Client: What surface of the tail assembly chaperone does my 92-residue minibinder cover? Here are the sequences.

Target: MVKETIKYIGFDDQEREEDFYFNLNKTELMEAELSVPGGLSTAFEKAIKAKNVAAVVFMFRDLLWRAYGEKTTDGRGFHKDPQLTRAFVETPAYDKLFMQLVTEEEKARVFLENLMPKDLLAEAKKSAPASLQAL

Starting binder: DIELHLIIALLRMFIGYLRFKVYKEEIKKDKNKESKIAKIKQQIETLEDELKYFKELYAKVDDPEIKKKARIIISILEIMLKEKKEFLEENQ

The two are predicted to dock like this:
């Protein structure tokens, strides 16, 4: 799970500082993989062969949309609601976060490290060389 | 969970591809050109290590679905490496 504290100016011209939360479990990653013909790898290869940067932006956006949510009141669970996600992506905070992840290399690394449950990430790292972990 | 490893690698590649596009625009505007060129050189080294890893995986794995995904990831890495190397040659 990731917590991102974002300062932004809303469309009401008010300064805001809000916390936004992201989490993906194994099932949700599989759903994203199955959502496109041939999986994420085929879709990405097609996009970069066609020099279609917009397609890559949409793929990363879809992943963020699938990850967005909030902790349950008791803190035991993670709640996702399509209306909450829509409200988030319609704020300036979404654009700000997206650009921070694209432009700030360390922020992106930490974000991806914390996006998944620690046990899933630890299992994936067992088969990966250190260079893959540094991306 | 080799499938999970492949998905994580793809997520890193998505962001890395977009970051490269931003760095190209910054260099065209002469914003921190030397620092961005150094970062692109470092990214090439990392991608070459990854390419070696996925070529070895492709050779060792018997599962046809994993083998197919590894081949596609190799193609992605080769395209990304070619674009970065060509850009560096143009910018010395």

Consultant: A mostly helical, largely hydrophobic face. Binder helix 1 lies along target residues including Leu29, Phe44, Val56, Phe60 and Leu112. Helix 2 meets the target's C-terminal stretch around Leu132, and helix 3 sits by its Glu45 and Ile48. Nothing is measured in a lab: the structures and each effect come from a prediction model.

Client: With the start as the current lead, what about Phe14 to Tyr, Lys21 to Arg, Glu50 to His and Ile76 to Met?

Consultant: Predicted affinity falls sharply. The mutant has no reliable placement, so its contacts are unknown. Binder Phe14 normally sits against target Leu40, Phe44 and Met59, where an added hydroxyl might be costly to bury, but any of the changes could be responsible.

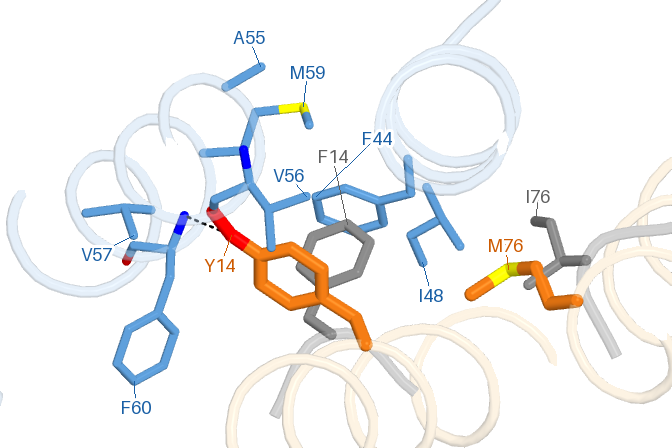
Phe14 to Tyr and Ile76 to Met near target Phe44, Ile48 and Met59, with old side chains gray, new ones orange and target residues blue. Dashes in these pictures mark polar contacts in a single prediction; the text goes by what most predictions agree on, which may be fewer bonds.

Client: And Leu4 to Phe with Tyr17 to Phe, both in helix 1?

Consultant: That is expected to be a weaker binder. Binder Phe4 trades target Ala124 for Lys26, Leu29 and Met30, while Phe17 keeps target Phe44, Ile48 and Val56 and adds Val53. Binder Arg19 loses its backbone hydrogen bonds, but the contacts give no clear cause.

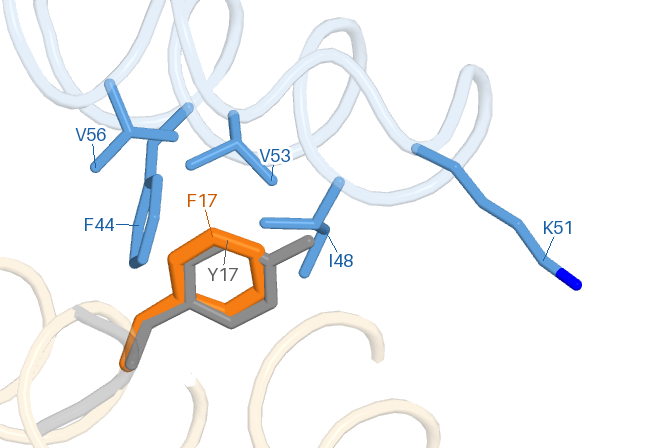
Tyr17 to Phe beside target Phe44, Ile48, Val53 and Val56.

Client: How about Met13 to Phe, Leu18 to Phe, Tyr23 to Arg and Asp49 to Glu?

Consultant: Computed binding goes down steeply. Binder position 13 loses target Phe44, and 49 loses Ser131, while 23 stays peripheral. Binder Phe18 adds target Phe60 and Phe98, but its ring may crowd a site that leucine already fills.

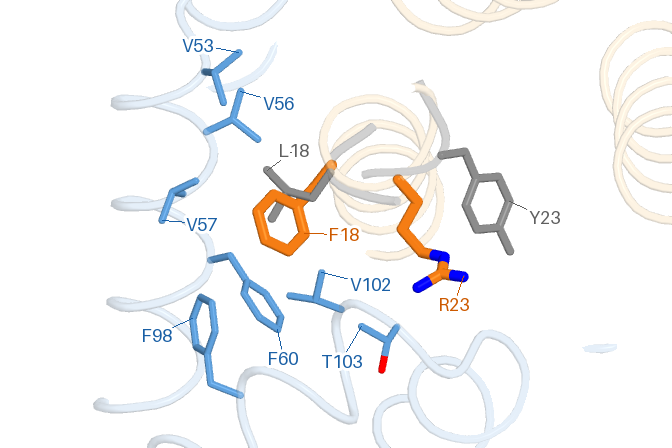
Leu18 to Phe and Tyr23 to Arg near target Val57, Phe60, Phe98 and Thr103.

Client: What of Leu10 to Asn, Tyr17 to Trp, Arg19 to Glu and Tyr53 to Phe?

Consultant: By the model, it is far less likely to bind. The binder shifts: Asn10 loses target Leu40, Trp17 loses Phe44, and Phe53 lacks the hydrogen bond to Ser127's backbone. Binder Glu19 also puts negative charge near target Glu105, a possible repulsion.

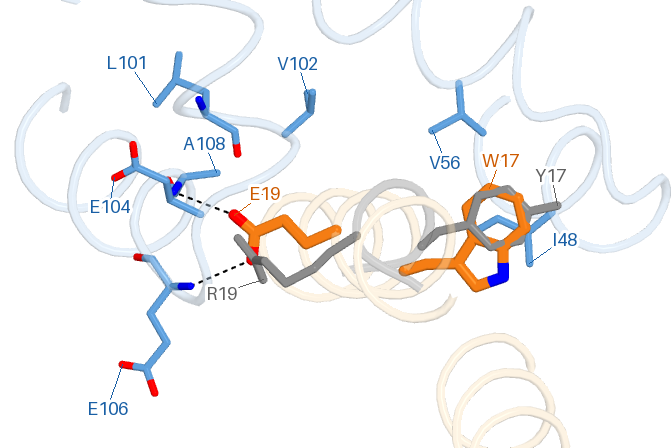
Arg19 to Glu and Tyr17 to Trp near target Ile48, Val56 and Val102.

Client: Suppose I combine Leu10 to Thr, Ile15 to Leu, Ile76 to Trp and Ile79 to Leu?

Consultant: The set is predicted to be very harmful. The model cannot settle on a complex. All four original side chains make hydrophobic contacts, binder Ile15 with target Phe60, Ala108 and Leu112, so altered shapes may spoil the fit.

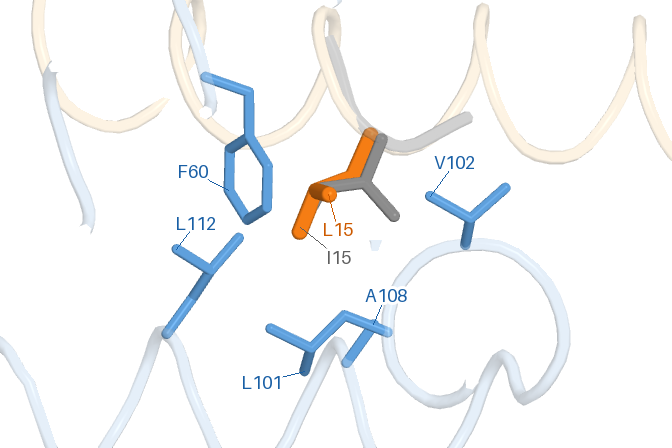
Ile15 to Leu among target Phe60, Ala108 and Leu112.

Client: And Arg19 to Ile with Tyr53 to Leu?

Consultant: Those are predicted to be harmless, with about the same binding. Binder Ile19 still touches target Val102 and Glu105, without arginine's hydrogen bonds to the Leu101 and Val102 backbone. Binder Leu53 gives up the Ser127 bond and meets target Ser131 and Leu135. Those bonds seem replaceable, though the current lead stays.

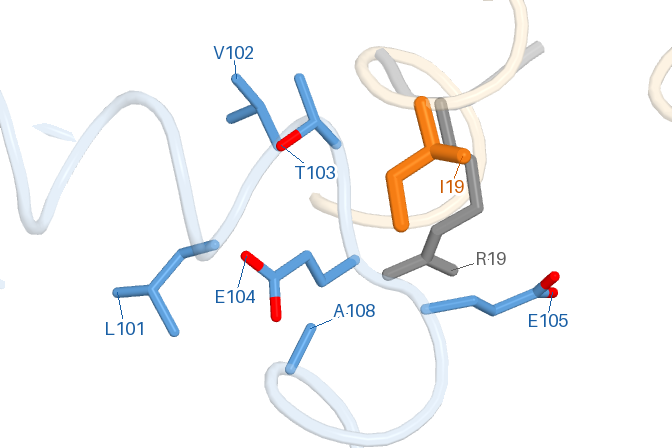
Arg19 to Ile beside target Leu101, Val102 and Glu105.

Client: What about Leu4 to Ile, Lys21 to Tyr, Val22 to Ala and Tyr23 to His?

Consultant: Predicted affinity falls. Binder Ile4 swaps target Ala124 for Lys26, Tyr21 stays on Val53, and Ala22 only grazes Val102. Binder His23 gains a hydrogen bond to target Thr103's backbone as Arg19 loses its own bonds. No single cause stands out.

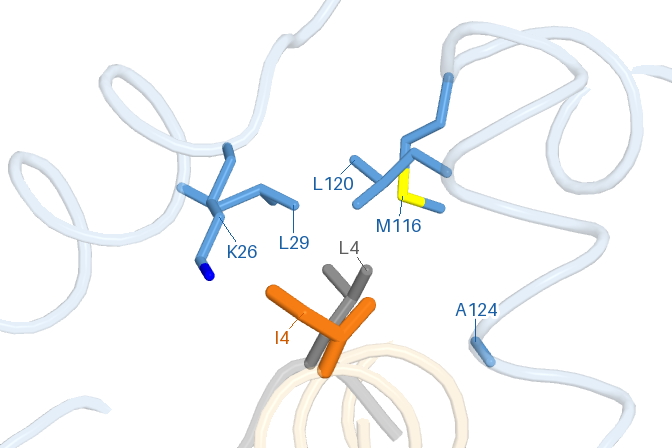
Leu4 to Ile near target Lys26, Leu120 and Ala124.

Client: How does Asp1 to Asn, Arg12 to Asn, Ile72 to Asn and Ile76 to His fare?

Consultant: It is expected to be a much weaker binder. No dependable complex emerges. Binder Ile72 and Ile76 ordinarily cover the target from Ser41 to Ile48, which polar replacements plausibly do poorly. Neutralizing binder Asp1 also rules out its salt bridge to target Lys26.

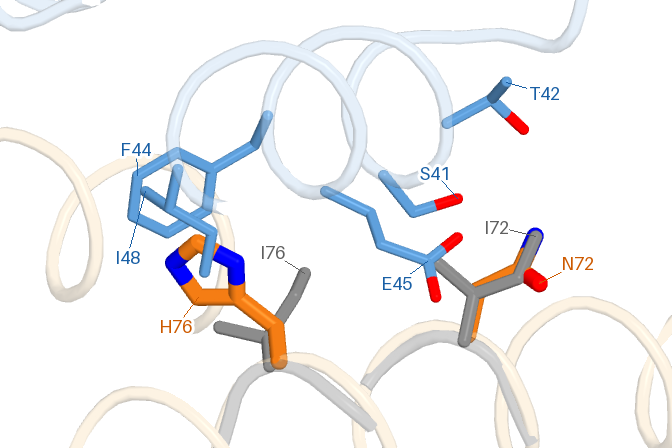
Ile76 to His and Ile72 to Asn, laid onto the current lead's pose, near target Ser41, Phe44, Glu45 and Ile48.

Client: Could you assess Ile8 to Met, Leu10 to His, Arg19 to Lys and Asp49 to Glu?

Consultant: Computed binding goes down a long way. Binder Met8 keeps target Met116, and His10 and Lys19 form hydrogen bonds to target Ser41 and the Glu105 backbone. However, binder Phe14 loses target Leu40, and Glu49 leaves Ser131. New polar bonds may not repay disturbed packing.

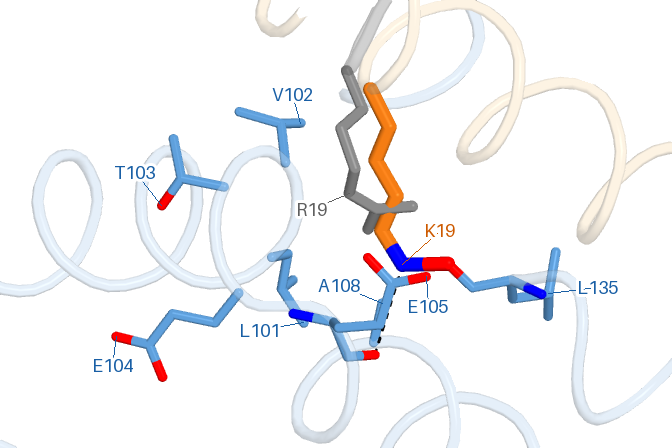
Arg19 to Lys near target Val102 and Glu105.

Client: And Val22 to Thr with Ile76 to Val?

Consultant: Predicted affinity falls heavily. Binder Thr22 gains a hydrogen bond to target Val102's backbone, and Val76 retains target Phe44, Glu45 and Ile48. Yet binder Leu10 loses target Leu40, Tyr17 loses Phe44, and the Asp1 salt bridge breaks. Perhaps the shorter side chain in helix 3 unsettles neighboring packing.

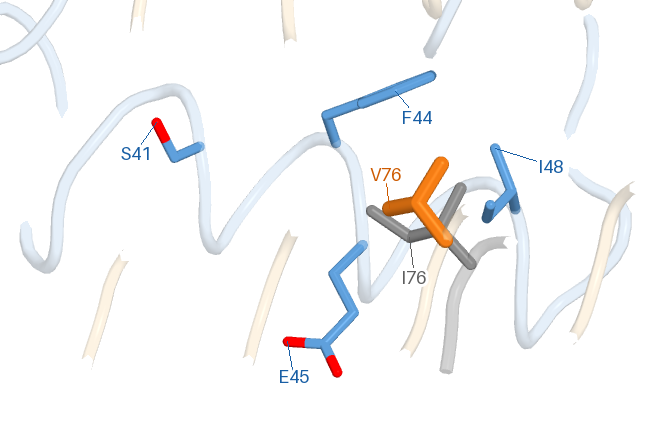
Ile76 to Val against target Phe44, Glu45 and Ile48.

Client: What happens with Ile8 to Leu and Arg12 to Ala?

Consultant: The pair is predicted to be harmful. Binder position 8 leaves target Met116 for Leu132. Binder Ala12 meets target Ser131 but loses arginine's contact with Leu135 and its hydrogen bond to the Leu132 backbone. A long side chain may help hold that tail.

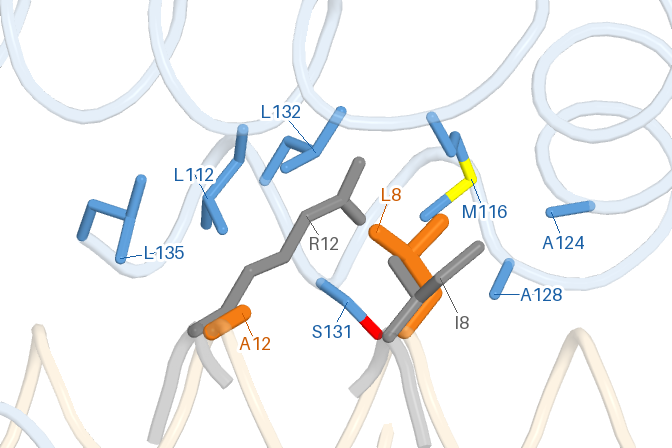
Arg12 to Ala and Ile8 to Leu near target Met116, Leu132 and Leu135.

Client: How about Leu11 to Ile with Glu50 to Asn?

Consultant: Predicted affinity rises, making this mutant the current lead. In helix 1, Ile11 keeps target Leu63 and exchanges Leu112 for Met116. In helix 2, Asn50 keeps target Leu132, adds Leu135 and hydrogen bonds to Ser131. A short neutral amide may suit that uncharged stretch, though the credit cannot be divided. The gain comes despite losing binder Asp1's salt bridge.

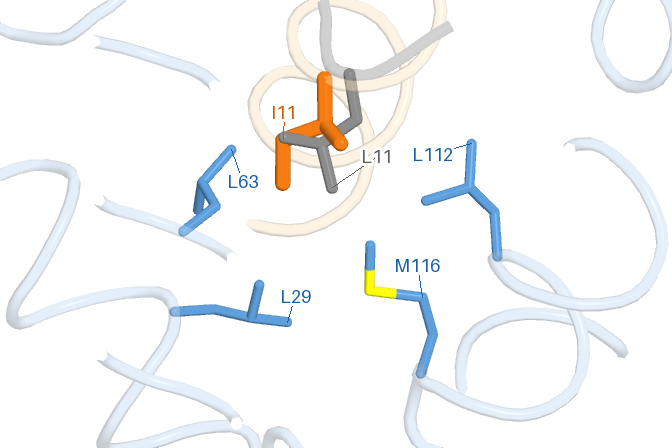
Leu11 to Ile among target Leu63, Leu112 and Met116.

Client: On that background, what about His5 to Thr and Met13 to Asn?

Consultant: That mutant is much less likely to bind, by the model. Binder Thr5 retains target Ala124 but loses Leu120 and Glu123. Binder Met13 rests on target Phe44 and Leu135, whereas Asn13 only brushes Phe44 and Ala134. Both replacements probably cover too little surface.

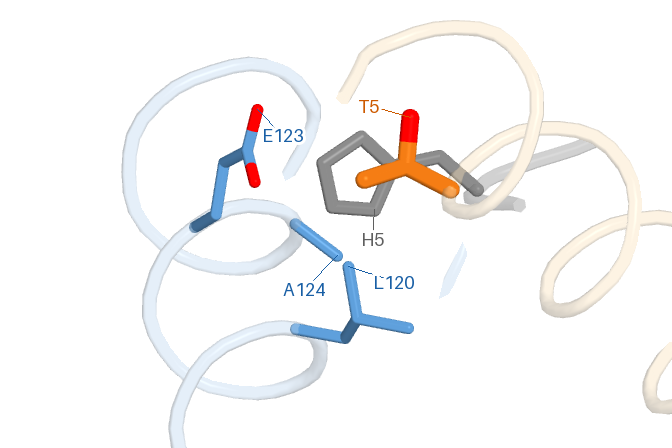
His5 to Thr beside target Leu120, Glu123 and Ala124.

Client: And Tyr23 to Asp, Asn50 to Pro, Lys69 to His and Ile79 to Ala?

Consultant: Together they are predicted to be severely harmful. Binder Asp23 makes no lasting contact, His69 loses the salt bridge to target Glu33, and Ala79 hardly reaches Ile48. Binder Pro50 drops the hydrogen bond to target Ser131 and may distort helix 2.

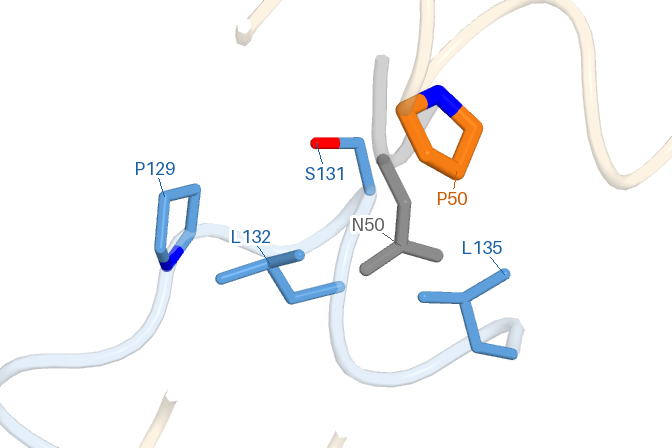
Asn50 to Pro near target Ser131, Leu132 and Leu135.

Client: What of Leu18 to Met, Lys21 to Ile, Lys39 to Pro and Tyr53 to Arg?

Consultant: Computed binding goes down. Binder Met18 and Ile21 keep their hydrophobic partners, so the cause may lie in helix 2. There Pro39 forfeits a salt bridge to target Glu105, and Arg53 moves from target Ala128 and Pro129 to Ala130 and Ser131.

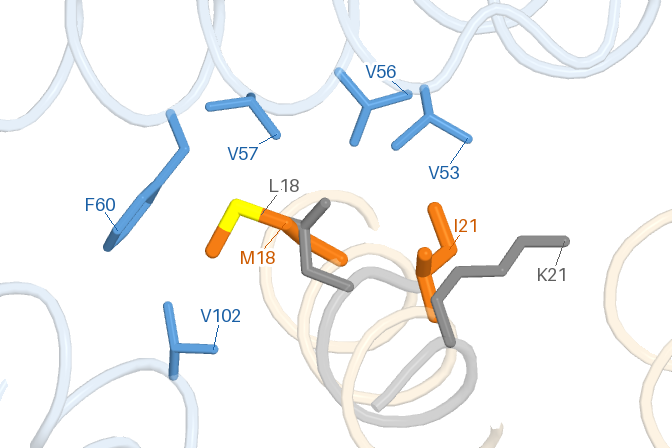
Leu18 to Met and Lys21 to Ile near target Val53, Val56, Phe60 and Val102.

Client: How do Asp1 to Ser, Phe14 to Ile, Ile15 to Val and Ser75 to Asn fare?

Consultant: The mutant is expected to be a stronger binder and becomes the current lead. Binder Ile14 keeps target Phe44 and Met59 and exchanges Leu40 for Phe60, while Val15 holds Phe60 and Leu112. Binder Ser1 stays marginal, and Asn75 preserves the hydrogen bond to target Glu45. Smaller branched side chains may seat helix 1 better, but no change is tested alone.

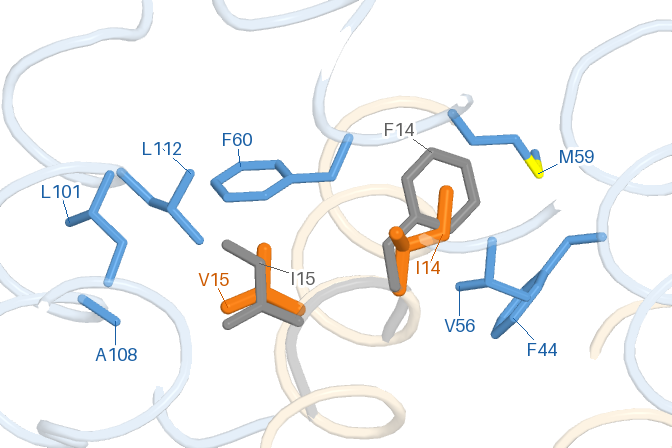
Phe14 to Ile and Ile15 to Val among target Phe44, Met59, Phe60 and Leu112.

Client: From there, what about Met13 to Ala, Tyr17 to Leu, Lys69 to Phe and Ile76 to Met?

Consultant: Predicted affinity falls drastically. The binder's position is too uncertain to read contacts. In the current lead, positions 13, 17 and 76 all touch target Phe44, so changing them together may dismantle that cluster. Binder Phe69 also cannot form the salt bridge to target Glu33.

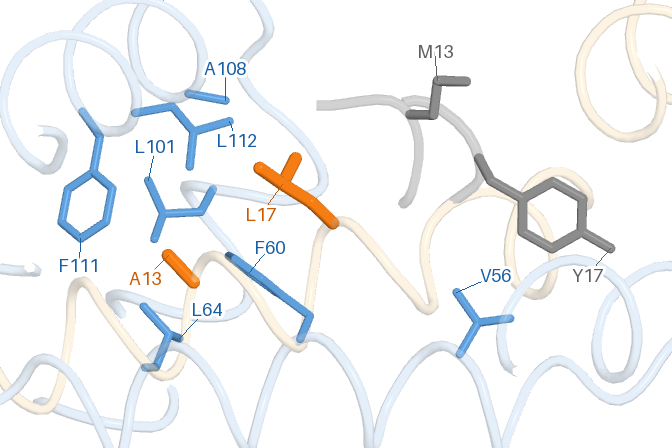
Tyr17 to Leu and Met13 to Ala, laid onto the current lead's pose, with target Val56, Phe60 and Leu112.

Client: And Leu4 to Arg, Asp49 to Ala, Asn50 to Tyr and Lys69 to Leu?

Consultant: Computed binding goes down greatly. Binder Arg4 sheds target Leu29 and Met30 and brings positive charge near Lys26, probably unfavorably. Binder Ala49 loses target Ser131, and Leu69 loses the Glu33 salt bridge. Binder Tyr50 keeps both tail leucines, its hydrogen bond moving to target Leu132's backbone.

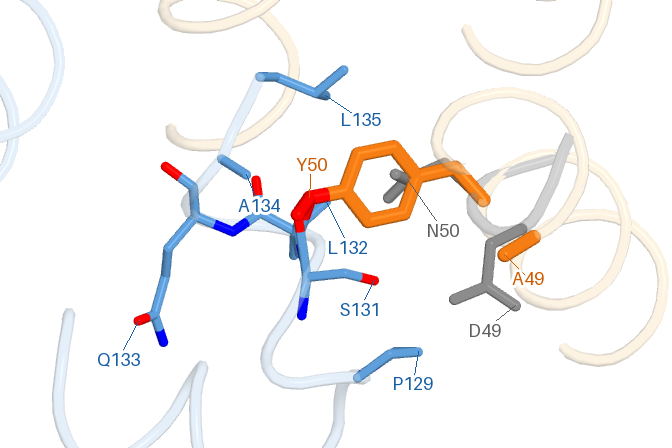
Asn50 to Tyr and Asp49 to Ala near target Ser131, Leu132 and Leu135.

Client: Which design comes out best overall?

Consultant: The current lead, predicted to bind far better than the start. It carries Asp1 to Ser, Leu11 to Ile, Phe14 to Ile, Ile15 to Val, Glu50 to Asn and Ser75 to Asn.

Final binder: SIELHLIIALIRMIVGYLRFKVYKEEIKKDKNKESKIAKIKQQIETLEDNLKYFKELYAKVDDPEIKKKARIIINILEIMLKEKKEFLEENQ

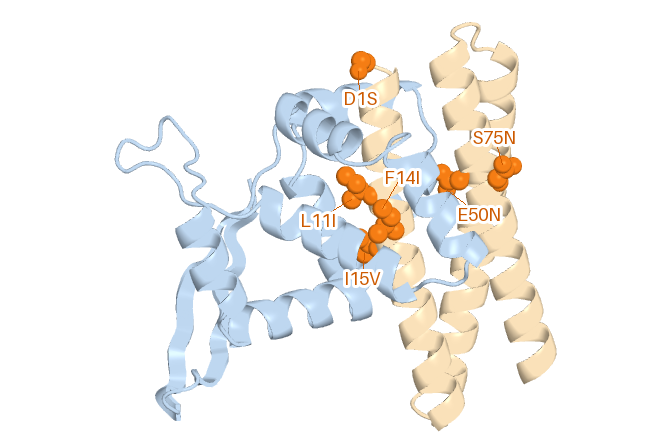
The whole final complex, with the target pale blue, the binder pale orange and side chains that differ from the start as orange spheres.

Client: So what does this target want?

Consultant: The predictions favor a hydrophobic helix 1, with compact branched side chains at binder positions 11, 14 and 15 facing target Leu63, Phe60 and Leu112, supported by binder Leu4, Ile8, Leu10 and Leu18. Binder Met13, Tyr17 and Ile76 surround target Phe44, and every mutant altering them scores worse, though always alongside other changes.

At the edges, the model prefers polar side chains: binder Arg12, Asp49 and Asn50 for the target's tail, Lys39 and Lys69 for target Glu105 and Glu33, and a hydrogen-bonding residue at binder 75 for target Glu45. Binder positions 19 and 53 allow some latitude. The predictions argue against polar replacements in the hydrophobic patches, bulkier rings in filled sites, prolines in helix 2, and positive charge beside target Lys26.